User: The target is (R)-specific enoyl-CoA hydratase.

Target sequence: MDQSLEFDAIQIGQKASLTKTITECDIYTFAGITGDFNPVHIDAEFARKSIFKERIAHGMLTAGLISAVLGTKLPGINTVYLKQELEFTSPVRIGDTITAQVEVLEKKPEKKIIRLKTIATNQEGKLVLKGEAVVIKPVS

Starting binder: RPYEDSDELSPADVQRFIKAFSGEGGSQEARAAFLQISADVQREFGDDTRALDREFKRRLRALLAAQ

Folding the sequences together gives this model.
């Protein structure tokens, strides 16, 4: 169920998350849509020879889960993305279950700006992505 | 380890995949069919991710062989 949250109802420290298992289908679809055909993502034979030892998901595919939390949960629908800082801290492999989480750090009422901590962790609790987002929650 | 088996796309299949979707070597029909395969397996298998990927690869190989 989607909820539109008004700017004033959003609290510092508020969190939301989304969990998804990363599939081969996701990776090849992302590659096909974006054109990112780097063989480390789609060629298992190549990836076995890489430093990763097997195929890994595109880092930006994982970051897309953060976008989904922001756009559908917190701040929710009608959120406008201004800035995203990302650090890719561990590889994501086929079959990993990723939890993307956002946390409100700061609100600036003048322009309806919200700054959020954004992270993703795998099924073992290992950090795979960290960073911060700056968004606007405009009047709906 | 859930995805460790011999059912991986071969390097030749990977090259066919890239060719089918890149620039002047690709086709609108192939791209549309691929996206339909992706949408279909996700709808049909949902959270059964191993079955989803097995069928995705089966249909993808068939699509690529027809190109």
């Amino acid at each position: 169920m989607d909820q539109s949250l008004e700017f004033d109802a959003i609290q510092i420290g508020q969190k939301a998350s989304l969990t998804k298992t990363i599939t081969e289908c996701d990776i090849y679809t992302f590659a096909g849509i974006t054109g990112d055909f780097n063989p480390v993502h789609i060629d298992a034979e190549f990836a076995r020879k890489s430093i990763f030892k097997e195929r890994i998901a595109h880092g930006m595919l994982t970051a897309g889960l953060i976008s989904a939390v922001l756009g559908t949960k917190l701040p929710g629908i009608n959120t406008v993305y201004l800035k995203q800082e990302l650090e890719f801290t561990s590889p994501v492999r086929i079959g990993d279950t990723i939890t993307a989480q956002v946390e409100v750090l700061e609100k600036k009422p003048e322009k309806k700006i919200i700054r959020l901590k954004t992270i993703a962790t795998n099924q073992e609790g290992k950090l795979v992505l960290k960073g911060e987002a700056v968004v606007i929650k405009p009047v709906s | 380890r859930p995805y460790e088996d011999s059912d991986e796309l071969s390097p030749a299949d990977v090259q066919r995949f890239i060719k089918a979707f890149s620039g002047e070597g690709g086709s609108q029909e192939a791209r549309a069919a691929f996206l339909q395969i992706s949408a279909d397996v996700q709808r049909e298998f949902g959270d059964d991710t191993r079955a989803l990927d097995r069928e995705f690869k089966r249909r993808l190989r068939a699509l690529l062989a027809a190109q």

Model: Every structure and outcome here is a model's prediction, not an experimental finding.

User: Binder Phe17 rests against target Tyr28 and Phe37, and Leu52 against target Cys25. What does F17H/L52F do?

Model: It is predicted to diminish binding sharply, so the starting binder remains the current lead. No reliable pose emerges, leaving no contacts to explain why.

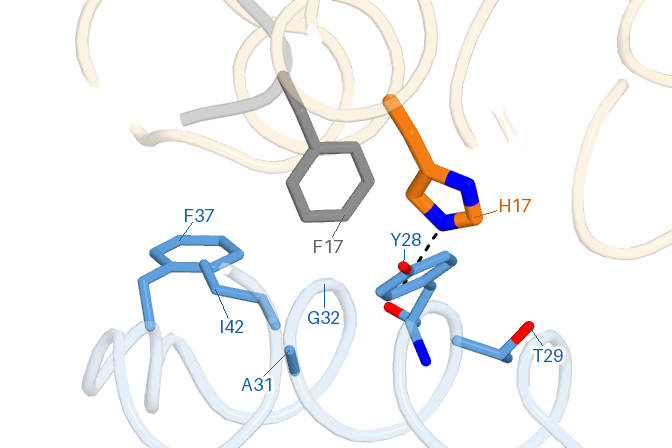
F17H is shown with the old side chain gray, the new one orange, and target residues, including Tyr28 and Phe37, blue. Each close-up shows one of several predicted models, with close polar atoms joined by dashes; the text counts only contacts that most of the models share.

User: And P11E/S38N? Pro11 touches target Glu45, while Ser38 hydrogen-bonds to target Thr29.

Model: This mutant is a poorer predicted binder. Asn38 keeps the hydrogen bond, but Glu11 lies beside target Asp43 and Glu45, which probably repel it.

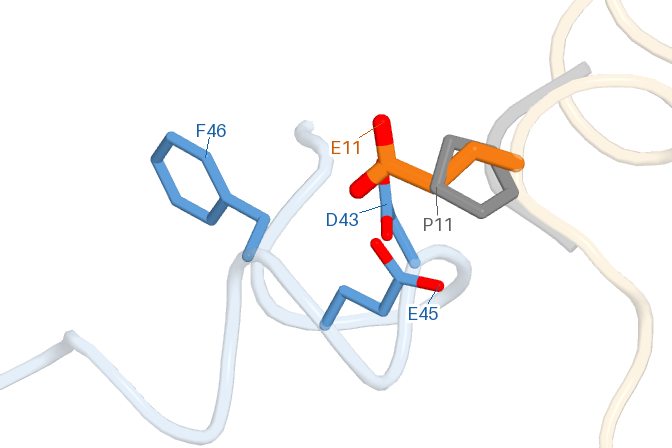
P11E appears beside target Asp43 and Glu45.

User: What about D5S/P11R? Asp5 has no steady partner, and Pro11 meets target Glu45.

Model: The pair is predicted to boost binding and joins the current lead. Ser5 stays free, while Arg11, on the first helix, forms salt bridges with target Asp43 and Glu45. Matching that acidic patch likely explains the gain.

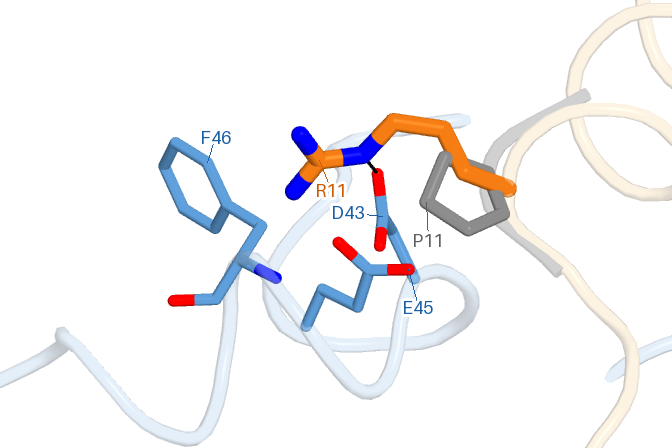
P11R is drawn with target Asp43 and Glu45.

User: Next is E8Y/R11N/S38Y. Glu8 pairs with target Arg48, Arg11 with the acidic patch, and Ser38 with target Thr29.

Model: A much weaker binder is expected. Tyr8 meets target Ala44 and Glu45, Asn11 hydrogen-bonds to target Asp43, and Tyr38 touches target Thr29 without bonding. These contacts apparently cannot replace the lost salt bridges.

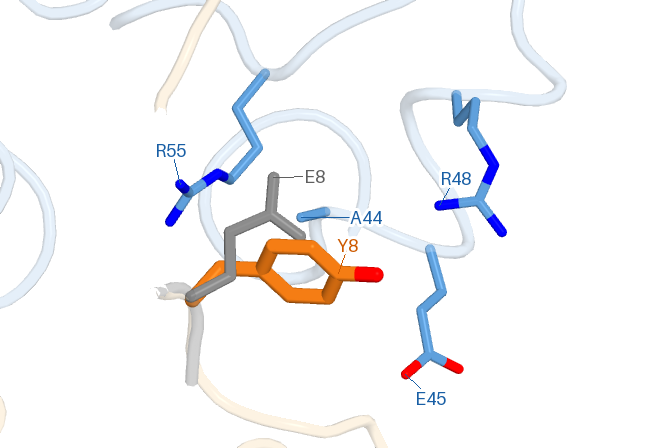
E8Y is shown near target Ala44, Glu45 and Arg48.

User: How does R11D/V14K/I18L/E24Q fare? Arg11 bridges the acidic patch, Val14 and Ile18 cover target Ile42, and binder Glu24 has no partner.

Model: It is a far poorer predicted binder. Lys14 pairs with target Asp43, but Asp11 disengages and neither Lys14 nor Leu18 reaches target Ile42. Both charge pairing and hydrophobic packing seem to suffer.

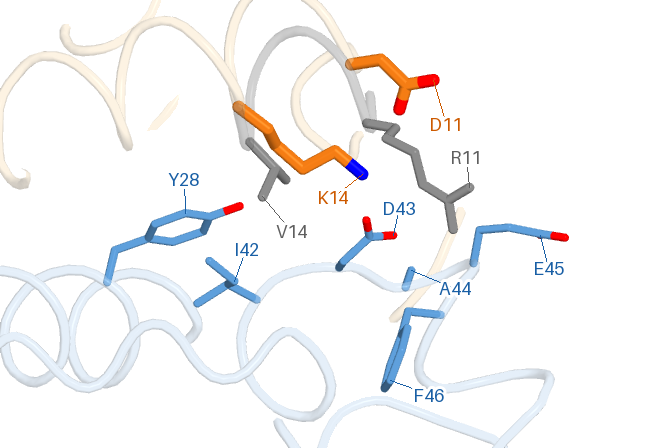
V14K and R11D appear with target Ile42, Asp43 and Glu45.

User: And E4W/S6Q/F17E/Q42F? Phe17 lies against target Tyr28 and Phe37, while the others make little or no contact.

Model: This set is predicted to diminish binding greatly, and its pose is uncertain. A charge against those aromatic rings could be costly, but no replacement can be singled out.

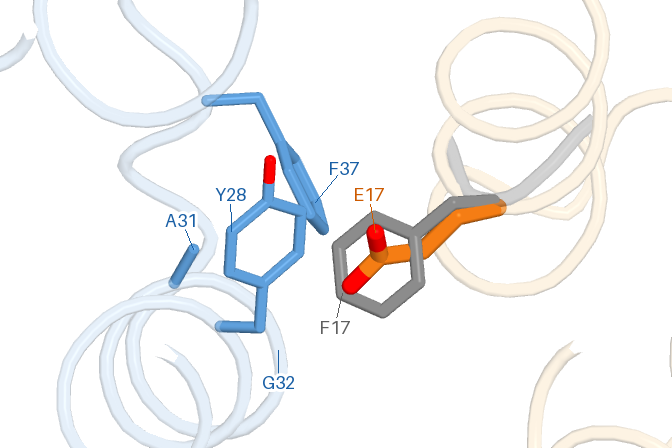
F17E is drawn with target Tyr28 and Phe37.

User: What about E4N/F34N? Glu4 grazes target Ile94, and Phe34, on the second helix, covers target Tyr28 and Thr29.

Model: It is expected to be a much weaker binder. Asn4 brushes target Glu54, and Asn34 hardly reaches the ring's former partners, suggesting that hydrophobic bulk matters there.

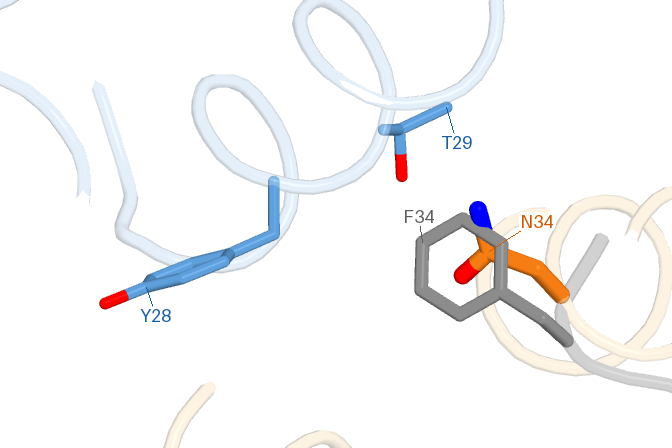
F34N appears beside target Tyr28 and Thr29.

User: Consider E4P/R11D/I18L. Glu4 skims target Ile94, Arg11 holds the acidic patch, and Ile18 contacts target Phe37 and Ile42.

Model: The result is a much poorer predicted binder. Pro4 makes no contact and Leu18 keeps its partners, so the likeliest cause is Asp11, whose negative charge sits near target Glu45.

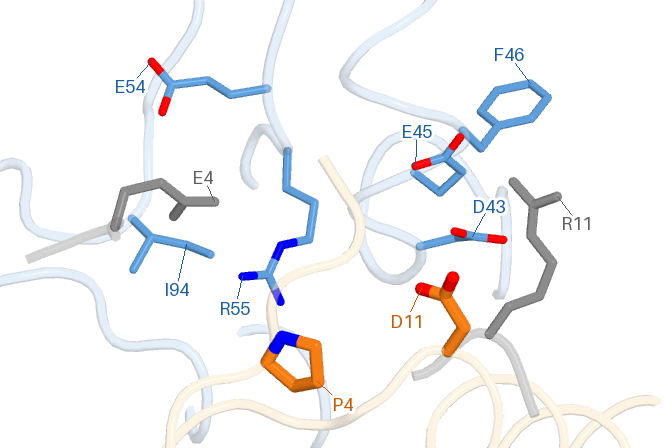
R11D and E4P are shown with target Asp43, Glu45 and Ile94.

User: What happens with Y3T/R11N/F21Q/D53R? On the target, these positions respectively meet Ile94 and Gly95, the acidic patch, Gly32 and Phe37, and the backbone of Glu24 and Cys25.

Model: The replacements are predicted to diminish binding steeply. Arg53 gains a salt bridge to target Glu24 but gives up the backbone hydrogen bonds. The other positions all lose contact, and together these losses probably outweigh the bridge.

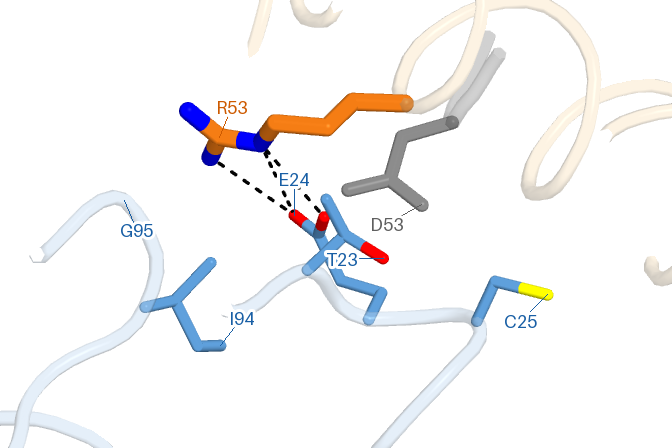
D53R is drawn near target Thr23, Glu24 and Cys25.

User: And E4W/F17Y/R31S/K57Y? Glu4 grazes target Ile94, Phe17 meets the target's aromatic pair, Arg31 hydrogen-bonds to target Gly32's backbone, and Lys57 pairs with target Glu24.

Model: A weaker binder is expected. Tyr17 hydrogen-bonds to target Tyr28's backbone, and Tyr57 to target Glu24 and Arg55. However, Trp4 and Ser31 have no partners and the salt bridge disappears, perhaps costing more.

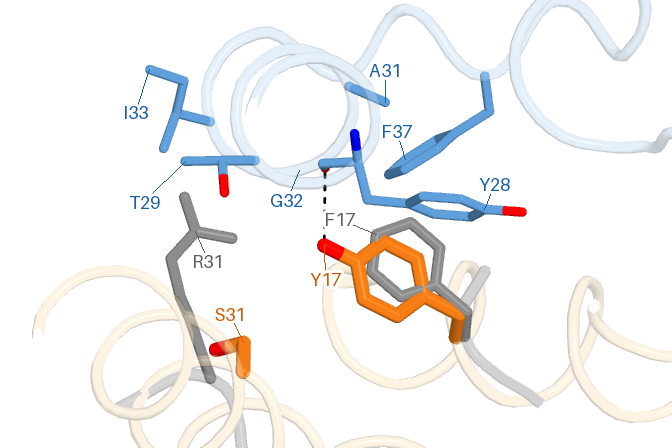
F17Y and R31S appear with target Tyr28, Gly32 and Phe37.

User: What about R11N/D53F, where Arg11 grips the acidic patch and Asp53 the backbone of target Glu24 and Cys25?

Model: This mutant is a far poorer predicted binder. It cannot be placed reliably, so blaming the loss of those polar anchors is only an inference.

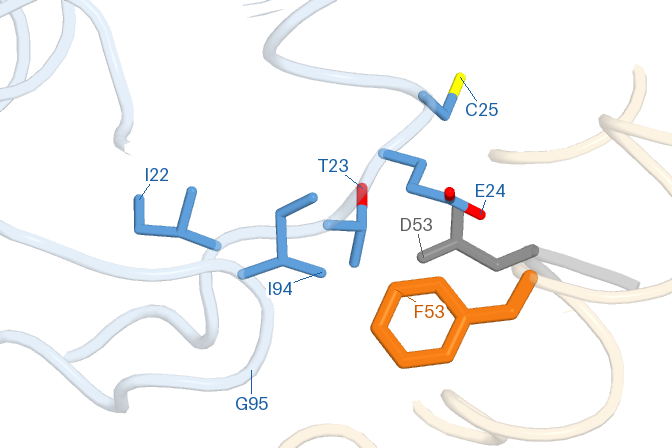
D53F is shown beside target Thr23, Glu24 and Cys25.

User: Next is P2R/F21M/Q28P. Of these, only Phe21 touches the target, at Gly32 and Phe37.

Model: It is expected to be a stronger binder and becomes the current lead. Met21 keeps those contacts, and Pro28 makes none. Arg2 forms salt bridges with target Glu54 and Asp96 and hydrogen-bonds to target Ile94's backbone, plausibly fastening the binder's opening loop.

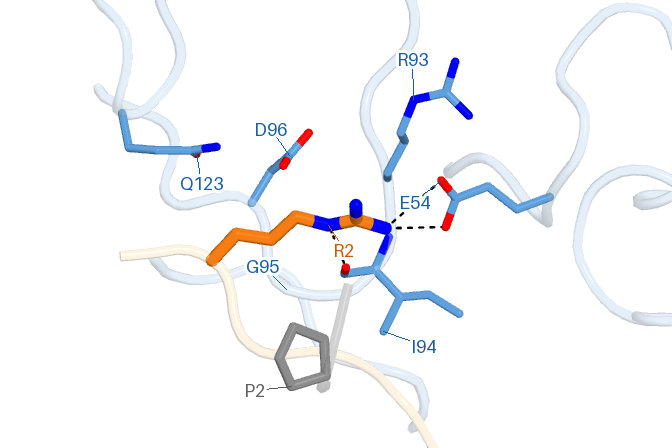
P2R appears near target Glu54, Ile94 and Asp96, with the old binder laid onto the new pose.

User: And R31L/F56I? Arg31 bonds to target Gly32, and Phe56, on the third helix, covers target Cys25 and Tyr28.

Model: The pair is predicted to diminish binding markedly. Leu31 touches target Gly32 without a hydrogen bond, and the smaller Ile56 misses target Tyr28. Either loss could matter.

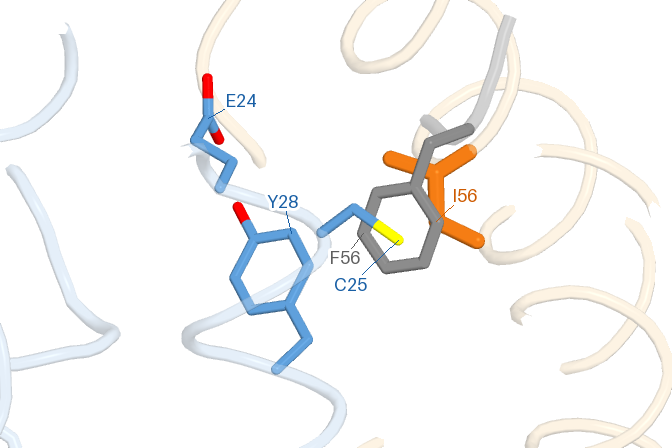
F56I is drawn with target Cys25 and Tyr28.

User: How does E8P/D13Q/R16Q/A20V fare? Glu8 touches target Ala44 and Arg55 and pairs with target Arg48; the others lack steady partners.

Model: It is a better predicted binder and takes over as the current lead. Pro8 retains only target Ala44 and the others remain free, so contacts do not explain the gain. Proline might stiffen the loop.

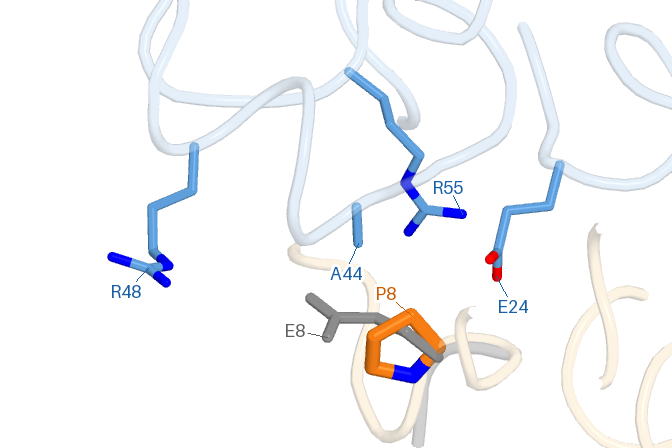
E8P is shown near target Ala44, Arg48 and Arg55.

User: What about R2H/P8E/V14M/S38H? On the target, these positions respectively engage Glu54 and Asp96, Ala44, Ile42 and Asp43, and Thr29.

Model: A far weaker binder is expected. Glu8 regains target Arg48, and Met14 and His38 keep their partners, but His2 touches only target Gly95. Losing arginine's salt bridges likely contributes.

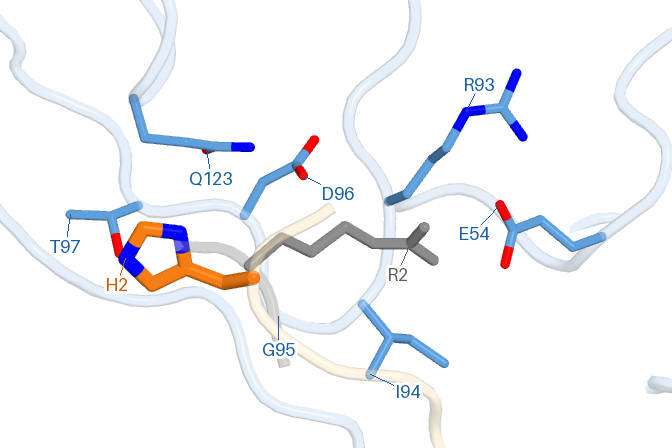
R2H appears with target Glu54, Gly95 and Asp96.

User: Consider V14R/I18W, where both existing side chains lean on target Ile42.

Model: It is predicted to diminish binding substantially. Arg14 pairs with target Asp43 and Trp18 touches target Phe37, but both leave Ile42, and binder Arg11 loses its bridge to Asp43. Larger side chains seem to fit poorly here.

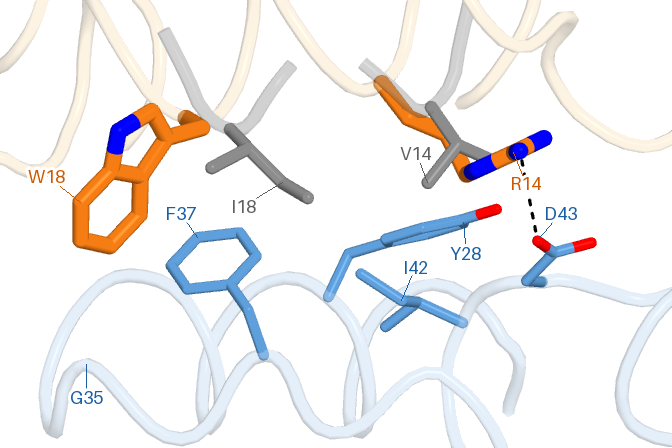
V14R and I18W are drawn with target Phe37, Ile42 and Asp43.

User: And Y3N/F17L/M21N? Tyr3 covers target Thr21, Ile94 and Gly95, Phe17 the aromatic pair, and Met21 target Gly32 and Phe37.

Model: This is a poorer predicted binder. Leu17 keeps its partners, but Asn3 makes only glancing contact and Asn21 loses target Gly32. Small polar side chains probably cover these surfaces less well.

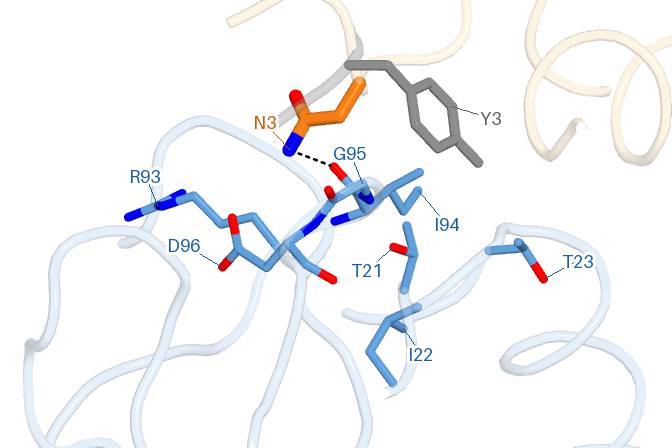
Y3N is shown beside target Thr21, Ile94 and Gly95.

User: What does R1Q/R31E/F34L/L35A do? Arg1 and Leu35 only brush the target, Arg31 bonds to target Gly32, and Phe34 covers target Tyr28 and Thr29.

Model: It is expected to give a weaker binder. Leu34 makes faint contact and the others none, again suggesting value in Phe34's ring and Arg31's hydrogen bond, though neither is isolated.

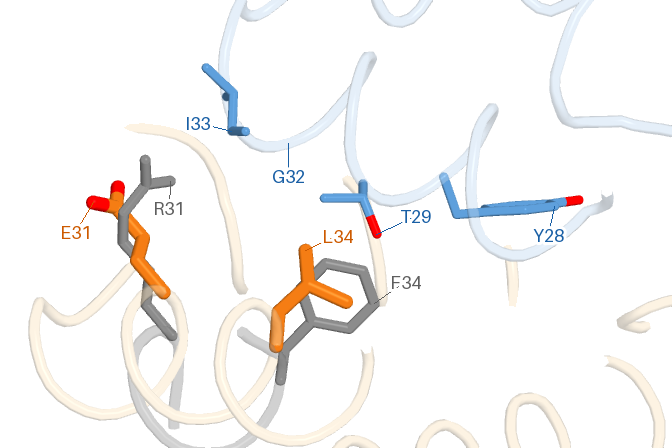
F34L and R31E appear with target Tyr28, Thr29 and Gly32.

User: And V14Y/F56L? Val14 touches target Ile42 and Asp43, and Phe56 target Cys25 and Tyr28.

Model: The pair is predicted to diminish binding. Both positions keep their partners, though binder Arg11 loses its packing against target Glu45. The contacts explain little, and shape may be responsible.

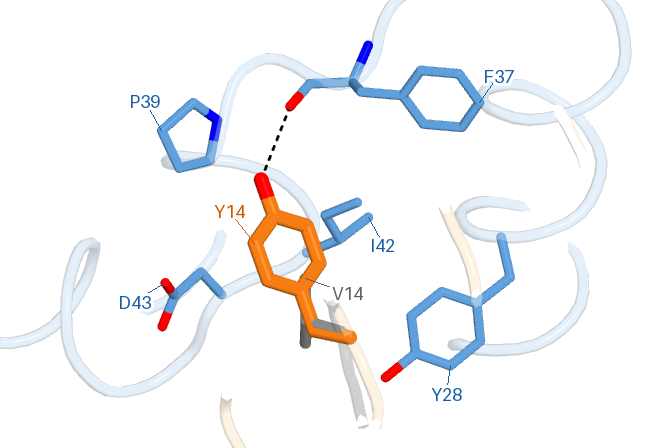
V14Y is drawn near target Ile42 and Asp43.

User: Which design comes out best?

Model: The current lead, carrying P2R/D5S/E8P/P11R/D13Q/R16Q/A20V/F21M/Q28P, is a far better predicted binder than the start, with a confidently modelled interface.

Final sequence: RRYESSDPLSRAQVQQFIKVMSGEGGSPEARAAFLQISADVQREFGDDTRALDREFKRRLRALLAAQ

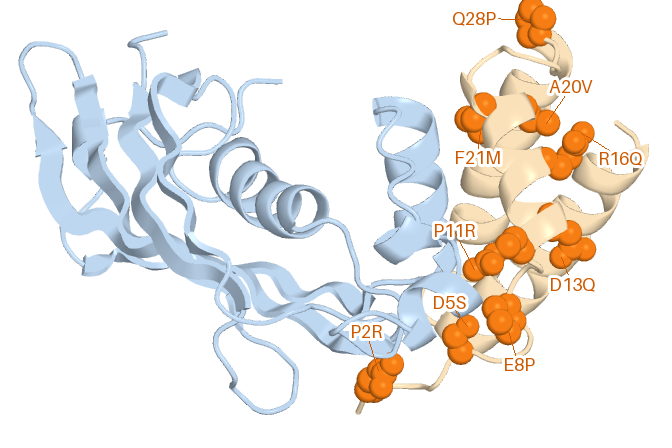
The final complex shows the target pale blue, the binder pale orange, and side chains that differ from the start as orange spheres.

User: What does this target want from a binder?

Model: The predictions favor a hydrophobic center with charged anchors around it, although replacements always come in groups, so individual roles are inferred. Binder Phe17, Phe34 and Phe56 surround target Tyr28, compact Val14 and Ile18 cover target Ile42, Met21 spans target Gly32 and Phe37, and Tyr3 rests on target Ile94.

Arginine suits binder position 2, facing target Glu54 and Asp96, and position 11, facing target Asp43 and Glu45. Binder Arg31 and Asp53 hold the target's backbone, Ser38 bonds to target Thr29, and Lys57 pairs with target Glu24.

The predictions disfavor acids or asparagine at binder position 11, histidine or glutamate at 17, larger residues at 14 and 38, and smaller ones at 3, 34 and 56. They also discourage gaining a salt bridge at the expense of hydrophobic packing or backbone hydrogen bonds.